# Edits to a nanobody against xyloglucan-specific endo-beta-1,4-glucanase A

The target was xyloglucan-specific endo-beta-1,4-glucanase A from Emericella nidulans.

Target sequence: ATITRRADFCGQWDTATAGNFIVYNNLWGQDNADSGSQCTGVDSANGNSVSWHTTWSWSGGSSSVKSYANAAYQFTATQLSSLSSIPSTWEWQYSTTDVVANVAYDLFTSSSIGGDSEYEIMIWLAALGGAGPISSTGSSIATVTLGGVTWNLYSGPNGSMQVYSFVASSTTESFSADLMDFINYLVENQGLSNSQYLTHVQAGTEPFTGSDATLTVSSYSVSVS

Starting nanobody, numbered sequentially along the chain: EVQLLESGGGEVQPGGSLRLSCAASGFTISDYPMSWYRQAPGKQREWVSEITKKGRISYAESVKGRFTISRDNAKNTLYLQMSSLRAEDTAVYYCAKIVETKPGEPEIHWGQGTLVTVKP

Structure prediction before any mutation:
Amino acid sequence: ATITRRADFCGQWDTATAGNFIVYNNLWGQDNADSGSQCTGVDSANGNSVSWHTTWSWSGGSSSVKSYANAAYQFTATQLSSLSSIPSTWEWQYSTTDVVANVAYDLFTSSSIGGDSEYEIMIWLAALGGAGPISSTGSSIATVTLGGVTWNLYSGPNGSMQVYSFVASSTTESFSADLMDFINYLVENQGLSNSQYLTHVQAGTEPFTGSDATLTVSSYSVSVS
Amino acid sequence: EVQLLESGGGEVQPGGSLRLSCAASGFTISDYPMSWYRQAPGKQREWVSEITKKGRISYAESVKGRFTISRDNAKNTLYLQMSSLRAEDTAVYYCAKIVETKPGEPEIHWGQGTLVTVKP
Repeated sequence: ATITRRADFCGQWDTATAGNFIVYNNLWGQDNADSGSQCTGVDSANGNSVSWHTTWSWSGGSSSVKSYANAAYQFTATQLSSLSSIPSTWEWQYSTTDVVANVAYDLFTSSSIGGDSEYEIMIWLAALGGAGPISSTGSSIATVTLGGVTWNLYSGPNGSMQVYSFVASSTTESFSADLMDFINYLVENQGLSNSQYLTHVQAGTEPFTGSDATLTVSSYSVSVS
Repeated sequence: EVQLLESGGGEVQPGGSLRLSCAASGFTISDYPMSWYRQAPGKQREWVSEITKKGRISYAESVKGRFTISRDNAKNTLYLQMSSLRAEDTAVYYCAKIVETKPGEPEIHWGQGTLVTVKP
């Protein structure tokens, strides 16, 4: 097939299909900004691997997320007790660290397929410029080593949803792990029921503020089995 | 029942103007992000413009400076004023209501479309 460079997409809900992923621009919080824009593009894809980028500027609303451009892995929702593994690798770089943003996986679970999300599990490879996760107390509730990285775990609500965020102790631009280790930790230690269904596995960036910043994902792979 | 009824398409000469309308029923237009998309023959549907609930407006680079999105909340109608039309603007234009059902996962409700033809 002829390979044609795909144009970047800039609409709030614009997407591109890329292998077994849908790549989203996802400007869900843009009304929190005084000004700004964001465009996302796919660079290559092969099955369970994708490379992509997003370029953004956001001013104002410094404590509010503006977007979550991400690669969303497409799979059949699966009960946690039935999952074997979620092997993943992620290689990324930001063009500048003079931003407030994260780089994070975002996983969702629900007690029923097609129902509202009940748990959100985030794995932050970076917390740039003082970006912080949702936290009921403002402090981490545990420190744990998973996938060769030390994480500070935070917990707090987002509406009716319970959020757990593993925040790497230092910026991790090259990551490889079985994400099931994070889920199993929550099942064993934080009361997550393994009867929940994993419904979404996403990997991307949440910007708060910054100017002319590009996240480049040179390689992201994941599978669910 | 949610309905989006586009109108205002037609044939026009290069450099001409058209105004598209999208009459909405079954919901209040200012409660949702609203967008225009277009699909040229043989091409994927592409985003053209949007207006958010708070009135933030953005445009695709290919139409910036030539197209203007607006809404009239009293008439529950979305508009796209198109000027300086070019052959590459030929497409079926769709009005879209955006409903976020999960974080980052919208449900898009499409109109039936209105054809704009810019003669060569």

All structures and outcomes here come from computational prediction, and none was measured in an experiment.

## Step 1: R to T at position 56, P to A at 103, P to G at 106

These edits ranked lower than the starting design, which remained the template (the best design so far). In that design, binder R56 hydrogen-bonded to the backbone of target G36, while P103 and P106 in CDR3 rested against target F108 and W13, respectively. The variant could not be placed reliably, and no single edit could be blamed.

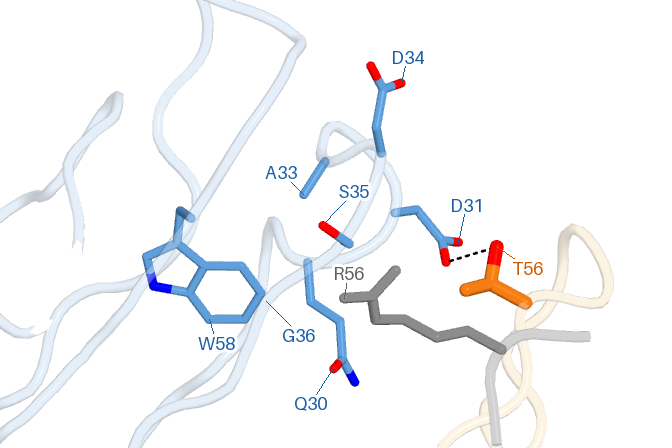
R to T at position 56 near target Q30, S35 and G36, with the old side chain gray, the new one orange and target residues blue. These views use one predicted model apiece and draw its polar contacts as dashes; the text counts only contacts that most of the models share.

## Step 2: K to S at position 54, K to R at 102, P to G at 106

Computed binding went down with this combination, and it was dropped. Binder K54 in CDR2 had contacted target D31, K102 had lain against target H200, and P106 against target W13. Replacing proline with glycine may have loosened CDR3, but the new pose was too uncertain to explain the loss.

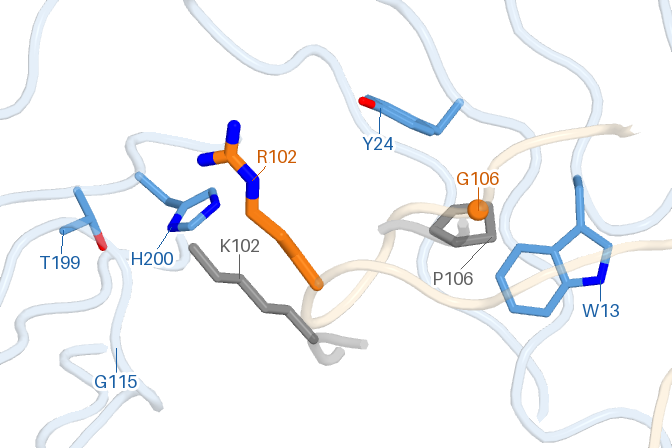
K to R at position 102 and P to G at 106, with target W13, Y24 and H200.

## Step 3: E to L at position 50, K to Y at 102

The pair ranked higher and became the template. In CDR2, E50 had hydrogen-bonded to target Q30 and the Q12 backbone, whereas L50 packed against target Q12 and W13. In CDR3, Y102 left target H200 to lie against F108 and M161 and hydrogen-bond to E120. Binder E105 also moved its hydrogen bond from target H200 to Y24, and binder P33 gained contact with target W13.

An aromatic ring with a polar tip plausibly suited the mixed patch around target F108 better than lysine did, although the two edits were not separated.

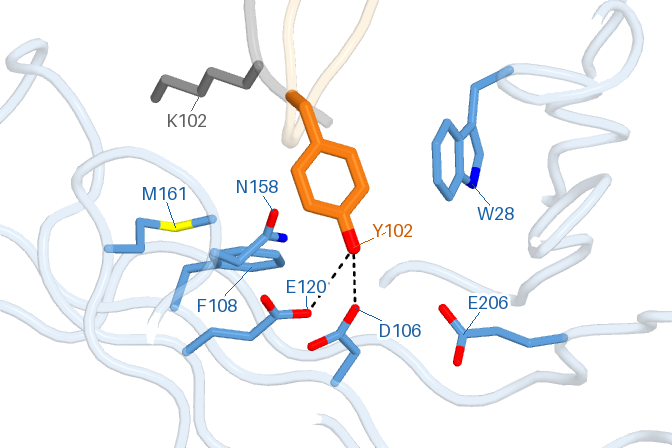
K to Y at position 102, with target F108, E120 and M161.

## Step 4: R to T at position 56

On its own, this edit lowered computed binding and was not kept. R56 in CDR2 had hydrogen-bonded to target Q30 and the G36 backbone. T56 bonded to target D31 instead, and binder K54 lost its backbone hydrogen bond to that residue. Threonine probably lacked the reach to replace arginine here.

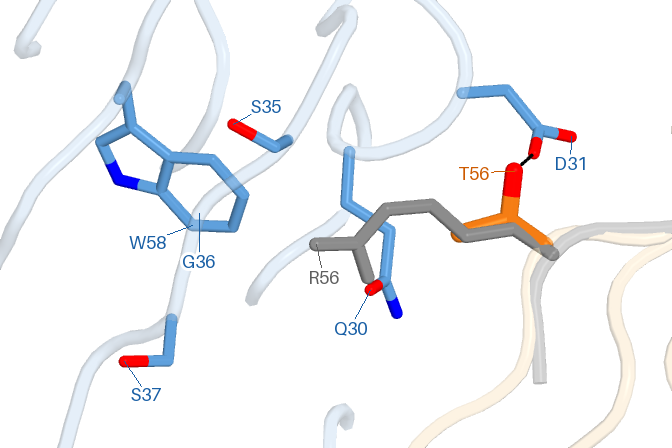
R to T at position 56, with target Q30, D31 and G36.

## Step 5: T to R at position 52, Y to W at 102

With R52 and W102, the binder ranked far lower than the template. T52 in CDR2 had sat against target Q30 and D31, hydrogen-bonding to the latter, and Y102 had covered target F108 and M161. Both replacements added bulk, but without a dependable pose, crowding was only a possible explanation.

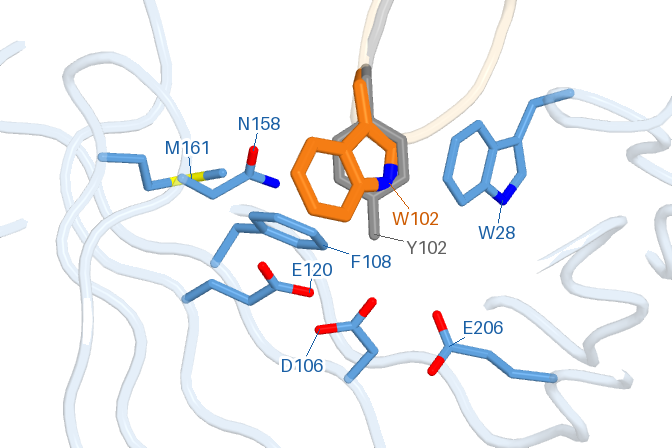
Y to W at position 102, with target F108, E120 and M161.

## Step 6: T to R at position 52

Computed binding fell sharply with R52 alone, so this edit was sufficient to cause a loss like that of step 5. No reliable arrangement replaced the hydrogen bond from T52 to target D31. Although arginine can pair with aspartate, this template may have lacked room for it.

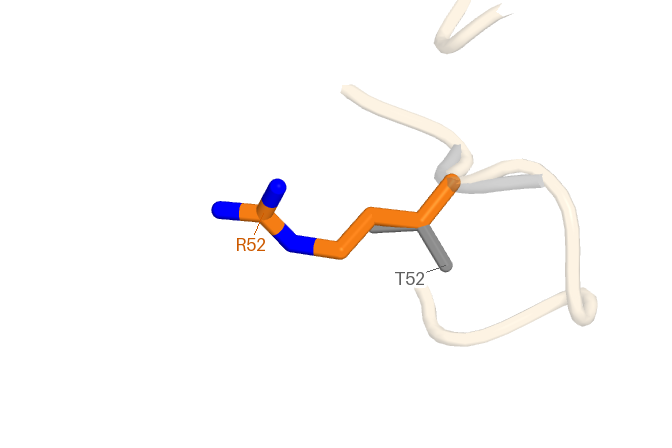
T to R at position 52, with the old binder laid onto the new pose and no target residue close enough to draw.

## Step 7: L to E at position 50, T to R at 52, Y to W at 102

This variant also ranked far lower. It put a charge where L50 had touched target Q12 and W13, and its position on the target was uncertain. Because R52 had already been damaging alone, the result showed only that the other edits did not rescue it.

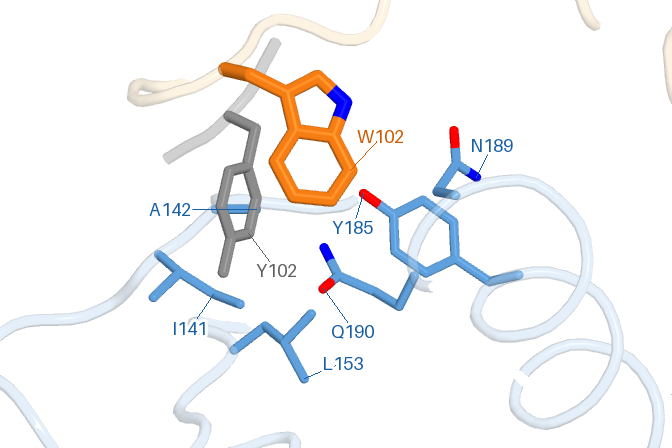
Y to W at position 102, with the old binder laid onto the new pose near target I141, L153 and Y185.

## Step 8: T to R at position 52, R to T at 56, Y to W at 102

A large drop in computed binding followed these edits. T52 and R56 had both engaged target Q30, and exchanging their side chains gave no trustworthy complex. Removing the nearby arginine thus failed to make R52 acceptable, and the template stayed.

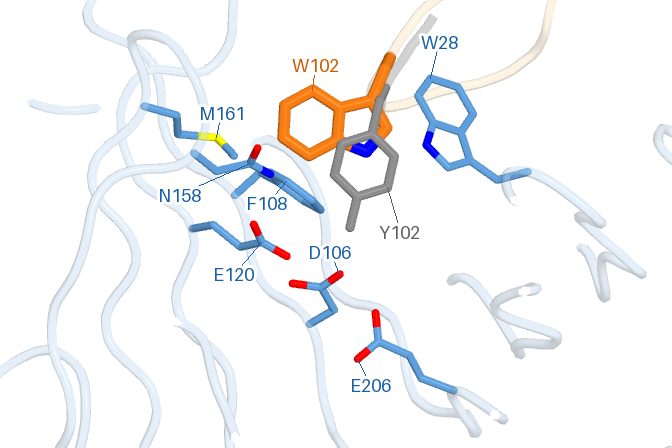
Y to W at position 102, with target W28, F108 and M161.

## Step 9: Y to W at position 102

Tryptophan alone left the ranking about level, and the template kept Y102. W102 still lay against target F108 and M161, and touched E120 without hydrogen-bonding to it. The backbone of binder K53 gained a bond to target D31, while binder P33 lost contact with target W13. The patch appeared to accept either ring, suggesting that the tyrosine hydroxyl was dispensable.

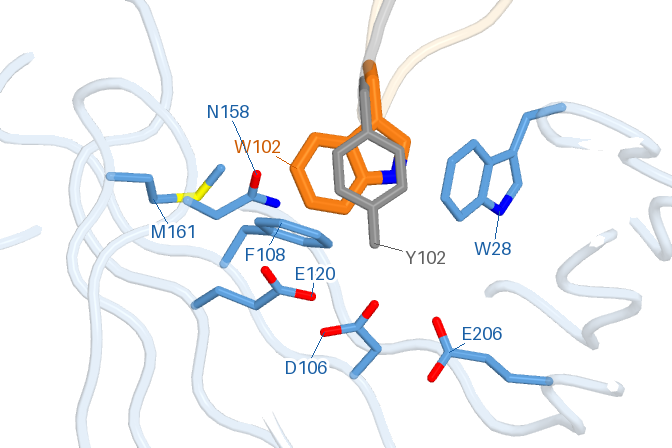
Y to W at position 102, with target F108, E120 and M161.

## Step 10: L to E at position 50, R to T at 56, Y to W at 102

Together these edits ranked far below the template. They removed the leucine against target Q12 and W13 and the arginine bonded to target Q30 and G36, and the new contacts could not be resolved. Singly, T56 had cost less and W102 had been neutral, so either E50 or the combination probably deepened the loss.

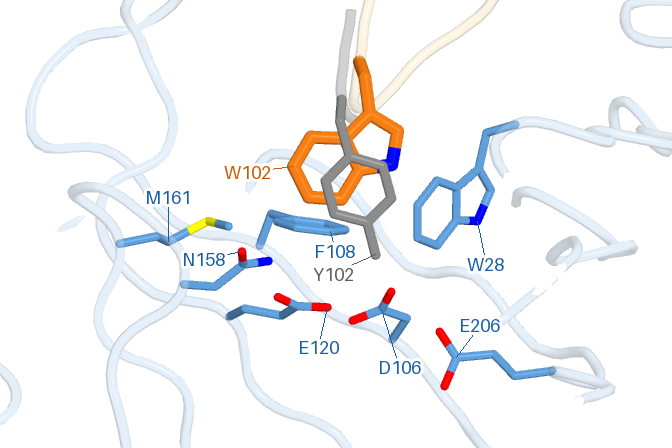
Y to W at position 102, with target D106, F108 and M161.

## Step 11: L to F at position 50, Y to F at 102, E to Y at 105

Computed binding went down steeply with these aromatic replacements, and none was kept. They enlarged the side chain beside target Q12 and W13, removed the hydroxyl bonded to target E120, and replaced the carboxylate bonded to target Y24. The predicted complex was too doubtful to show which mattered.

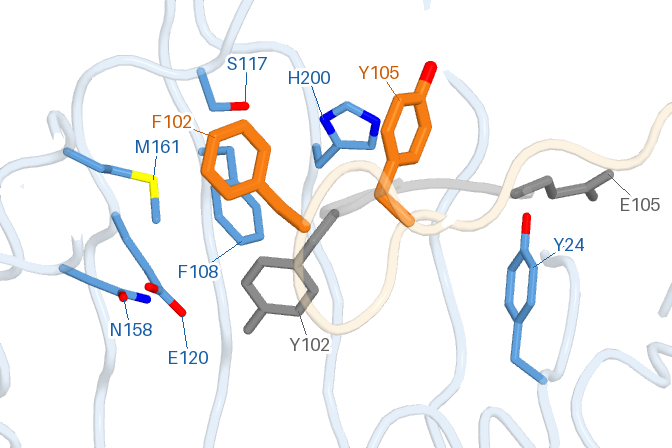
Y to F at position 102 and E to Y at 105, with target Y24, F108 and E120.

## Step 12: L to E at position 50, T to R at 52

The binder with E50 and R52 ranked far lower. L50 had contacted target Q12 and W13, and T52 target Q30 and D31, but their replacements could not be located with confidence. As in step 7, a neighbouring negative charge did not compensate for R52.

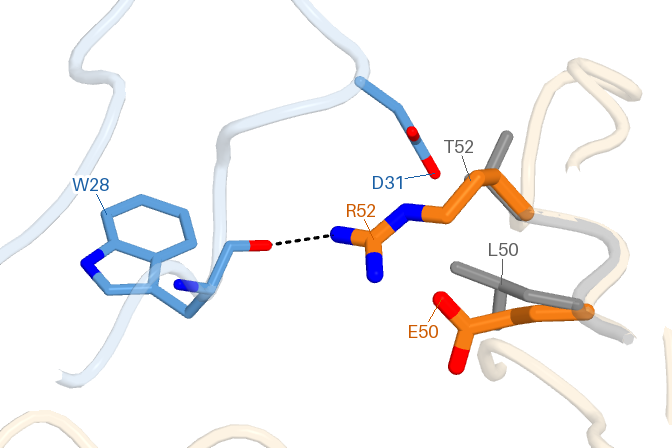
T to R at position 52 and L to E at 50, with the old binder laid onto the new pose near target W28 and D31.

## Step 13: T to R at position 52, Y to W at 102, P to G at 106

Computed binding went up greatly, and all three edits entered the template. The binder shifted on the target. R52 formed a salt bridge with target D31 and a hydrogen bond to Q12, W102 lay against target F108 and H200, and G106 only grazed target W13, where proline had packed. Framework Y37 gained a hydrogen bond to target D14, and R56 gained one to the backbone of target D31, which binder K54 no longer touched.

Only G106 distinguished this variant from that of step 5, so glycine made the difference in this setting. A smaller, more flexible residue may have allowed a pose that accommodated R52. Its benefit seemed conditional, since the G106 variants of steps 1 and 2 had ranked lower.

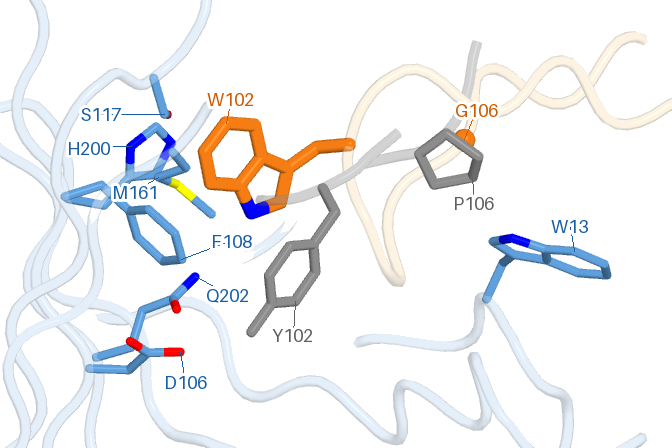
Y to W at position 102 and P to G at 106, with target W13, F108 and H200.

## Step 14: S to D at position 58, P to I at 103, E to P at 105

Against the new template, this set ranked far lower. Binder S58 and P103 had only brushed target Q30 and N26, respectively, whereas E105 had hydrogen-bonded to target Y24. Proline cannot supply that side-chain bond and may have reshaped CDR3, but no reliable pose was available to confirm this.

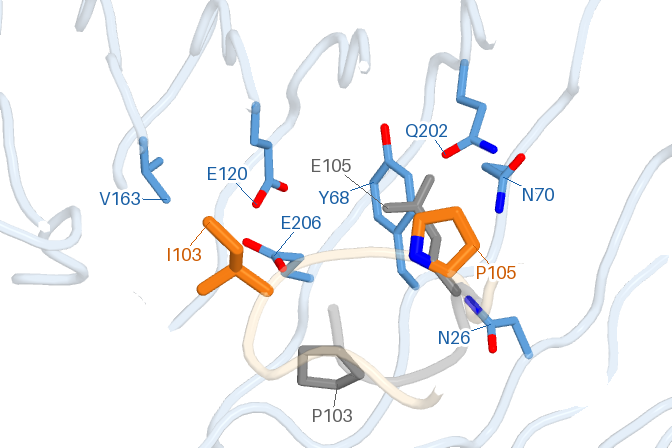
E to P at position 105 and P to I at 103, with the old binder laid onto the new pose near target N26, Y68 and Q202.

## Step 15: S to D at position 58

Aspartate alone sent computed binding down and was discarded. Where binder S58 had skimmed target Q30, D58 brought a negative charge close to target D31. Repulsion probably outweighed the new contacts of binder Q44 with target R6 and of binder R56 with the target Q30 backbone. The loss was smaller than in step 14, implicating the CDR3 edits there as well.

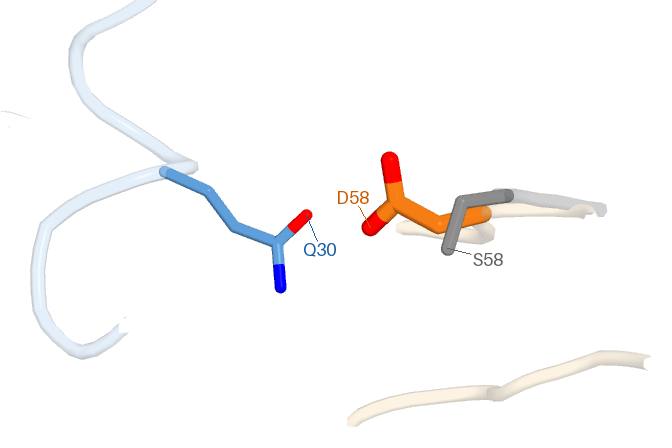
S to D at position 58, with target Q30.

## Step 16: E to Q at position 100, W to Q at 102

The two glutamines ranked far below the template. E100 had packed against and hydrogen-bonded to target W13, and W102 had covered target F108 and H200. Losing the aromatic surface was a plausible cause, but the edits were not separated and the resulting pose was uncertain.

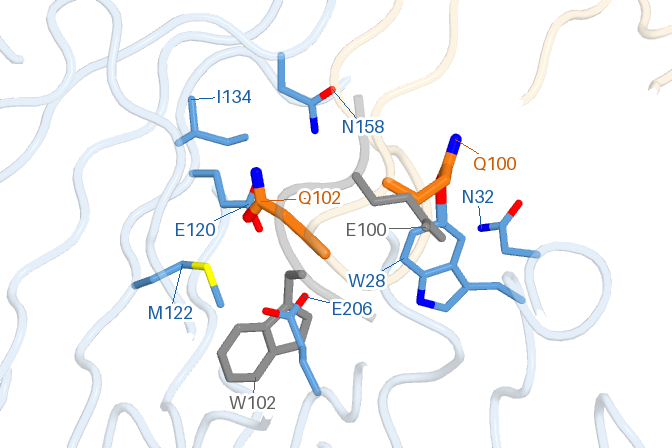
W to Q at position 102 and E to Q at 100, with the old binder laid onto the new pose near target W28, E120 and M122.

## Step 17: R to T at position 52

Restoring threonine left computed binding essentially unchanged, and the template retained R52. T52 replaced the salt bridge to target D31 with a hydrogen bond, while binder R56 moved its bonds from target D31 and A33 to Q30. This rearrangement may have compensated, and the R52 salt bridge was apparently unnecessary for the gain in step 13.

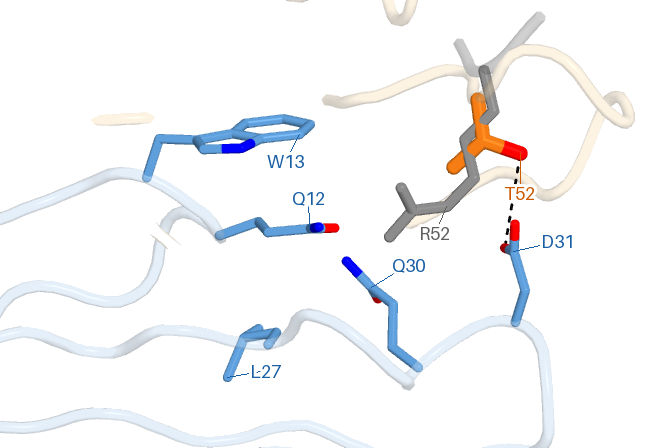
R to T at position 52, with target Q12, Q30 and D31.

## Step 18: L to E at position 50

With glutamate restored, the binder ranked far higher and became the template. L50 had rested against target W13, whereas E50 hydrogen-bonded to it. Binder E100 lost its own bond to target W13, and R52 its bond to target Q12. The shifted pose may have positioned E50 well to accept a bond from the tryptophan. The same edit had appeared in losing variants in steps 7, 10 and 12, but always with P106 and another damaging edit.

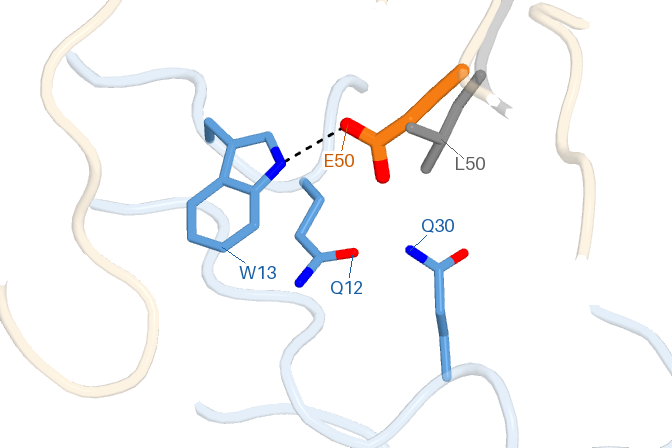
L to E at position 50, with target Q12, W13 and Q30.

## The resulting design

The best design came from step 18 and ranked far higher than the start, with a confidently predicted interface. Its net edits were T to R at position 52, K to W at position 102 and P to G at position 106.

Final sequence: EVQLLESGGGEVQPGGSLRLSCAASGFTISDYPMSWYRQAPGKQREWVSEIRKKGRISYAESVKGRFTISRDNAKNTLYLQMSSLRAEDTAVYYCAKIVETWPGEGEIHWGQGTLVTVKP

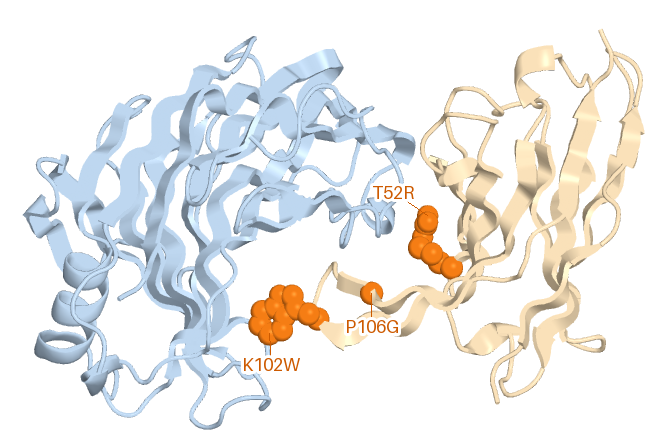
The whole final complex, with the target pale blue, the binder pale orange and side chains that differ from the start as orange spheres.

## What the predictions favor

The predictions favor a binder that surrounds target W13, with P33, I98 and E100 packed against it and, in the final pose, glutamate at position 50 hydrogen-bonding to it. Framework Y37, Q44 and W47 extend the interface over target A7, C10, G11 and D14.

Near target Q30 and D31, they favor a long hydrogen-bond donor, arginine, at position 56. Position 52 accepts threonine or arginine when position 106 is glycine. In CDR3, they favor tyrosine or tryptophan at position 102 against target F108, and retain a glutamate at 105 bonded to target Y24, although that position was never edited alone.

They disfavor aspartate at position 58 near target D31, shortening R56 to threonine, and combining R52 with P106. Because one edit can shift the whole pose, each preference is safest in the template where it was found.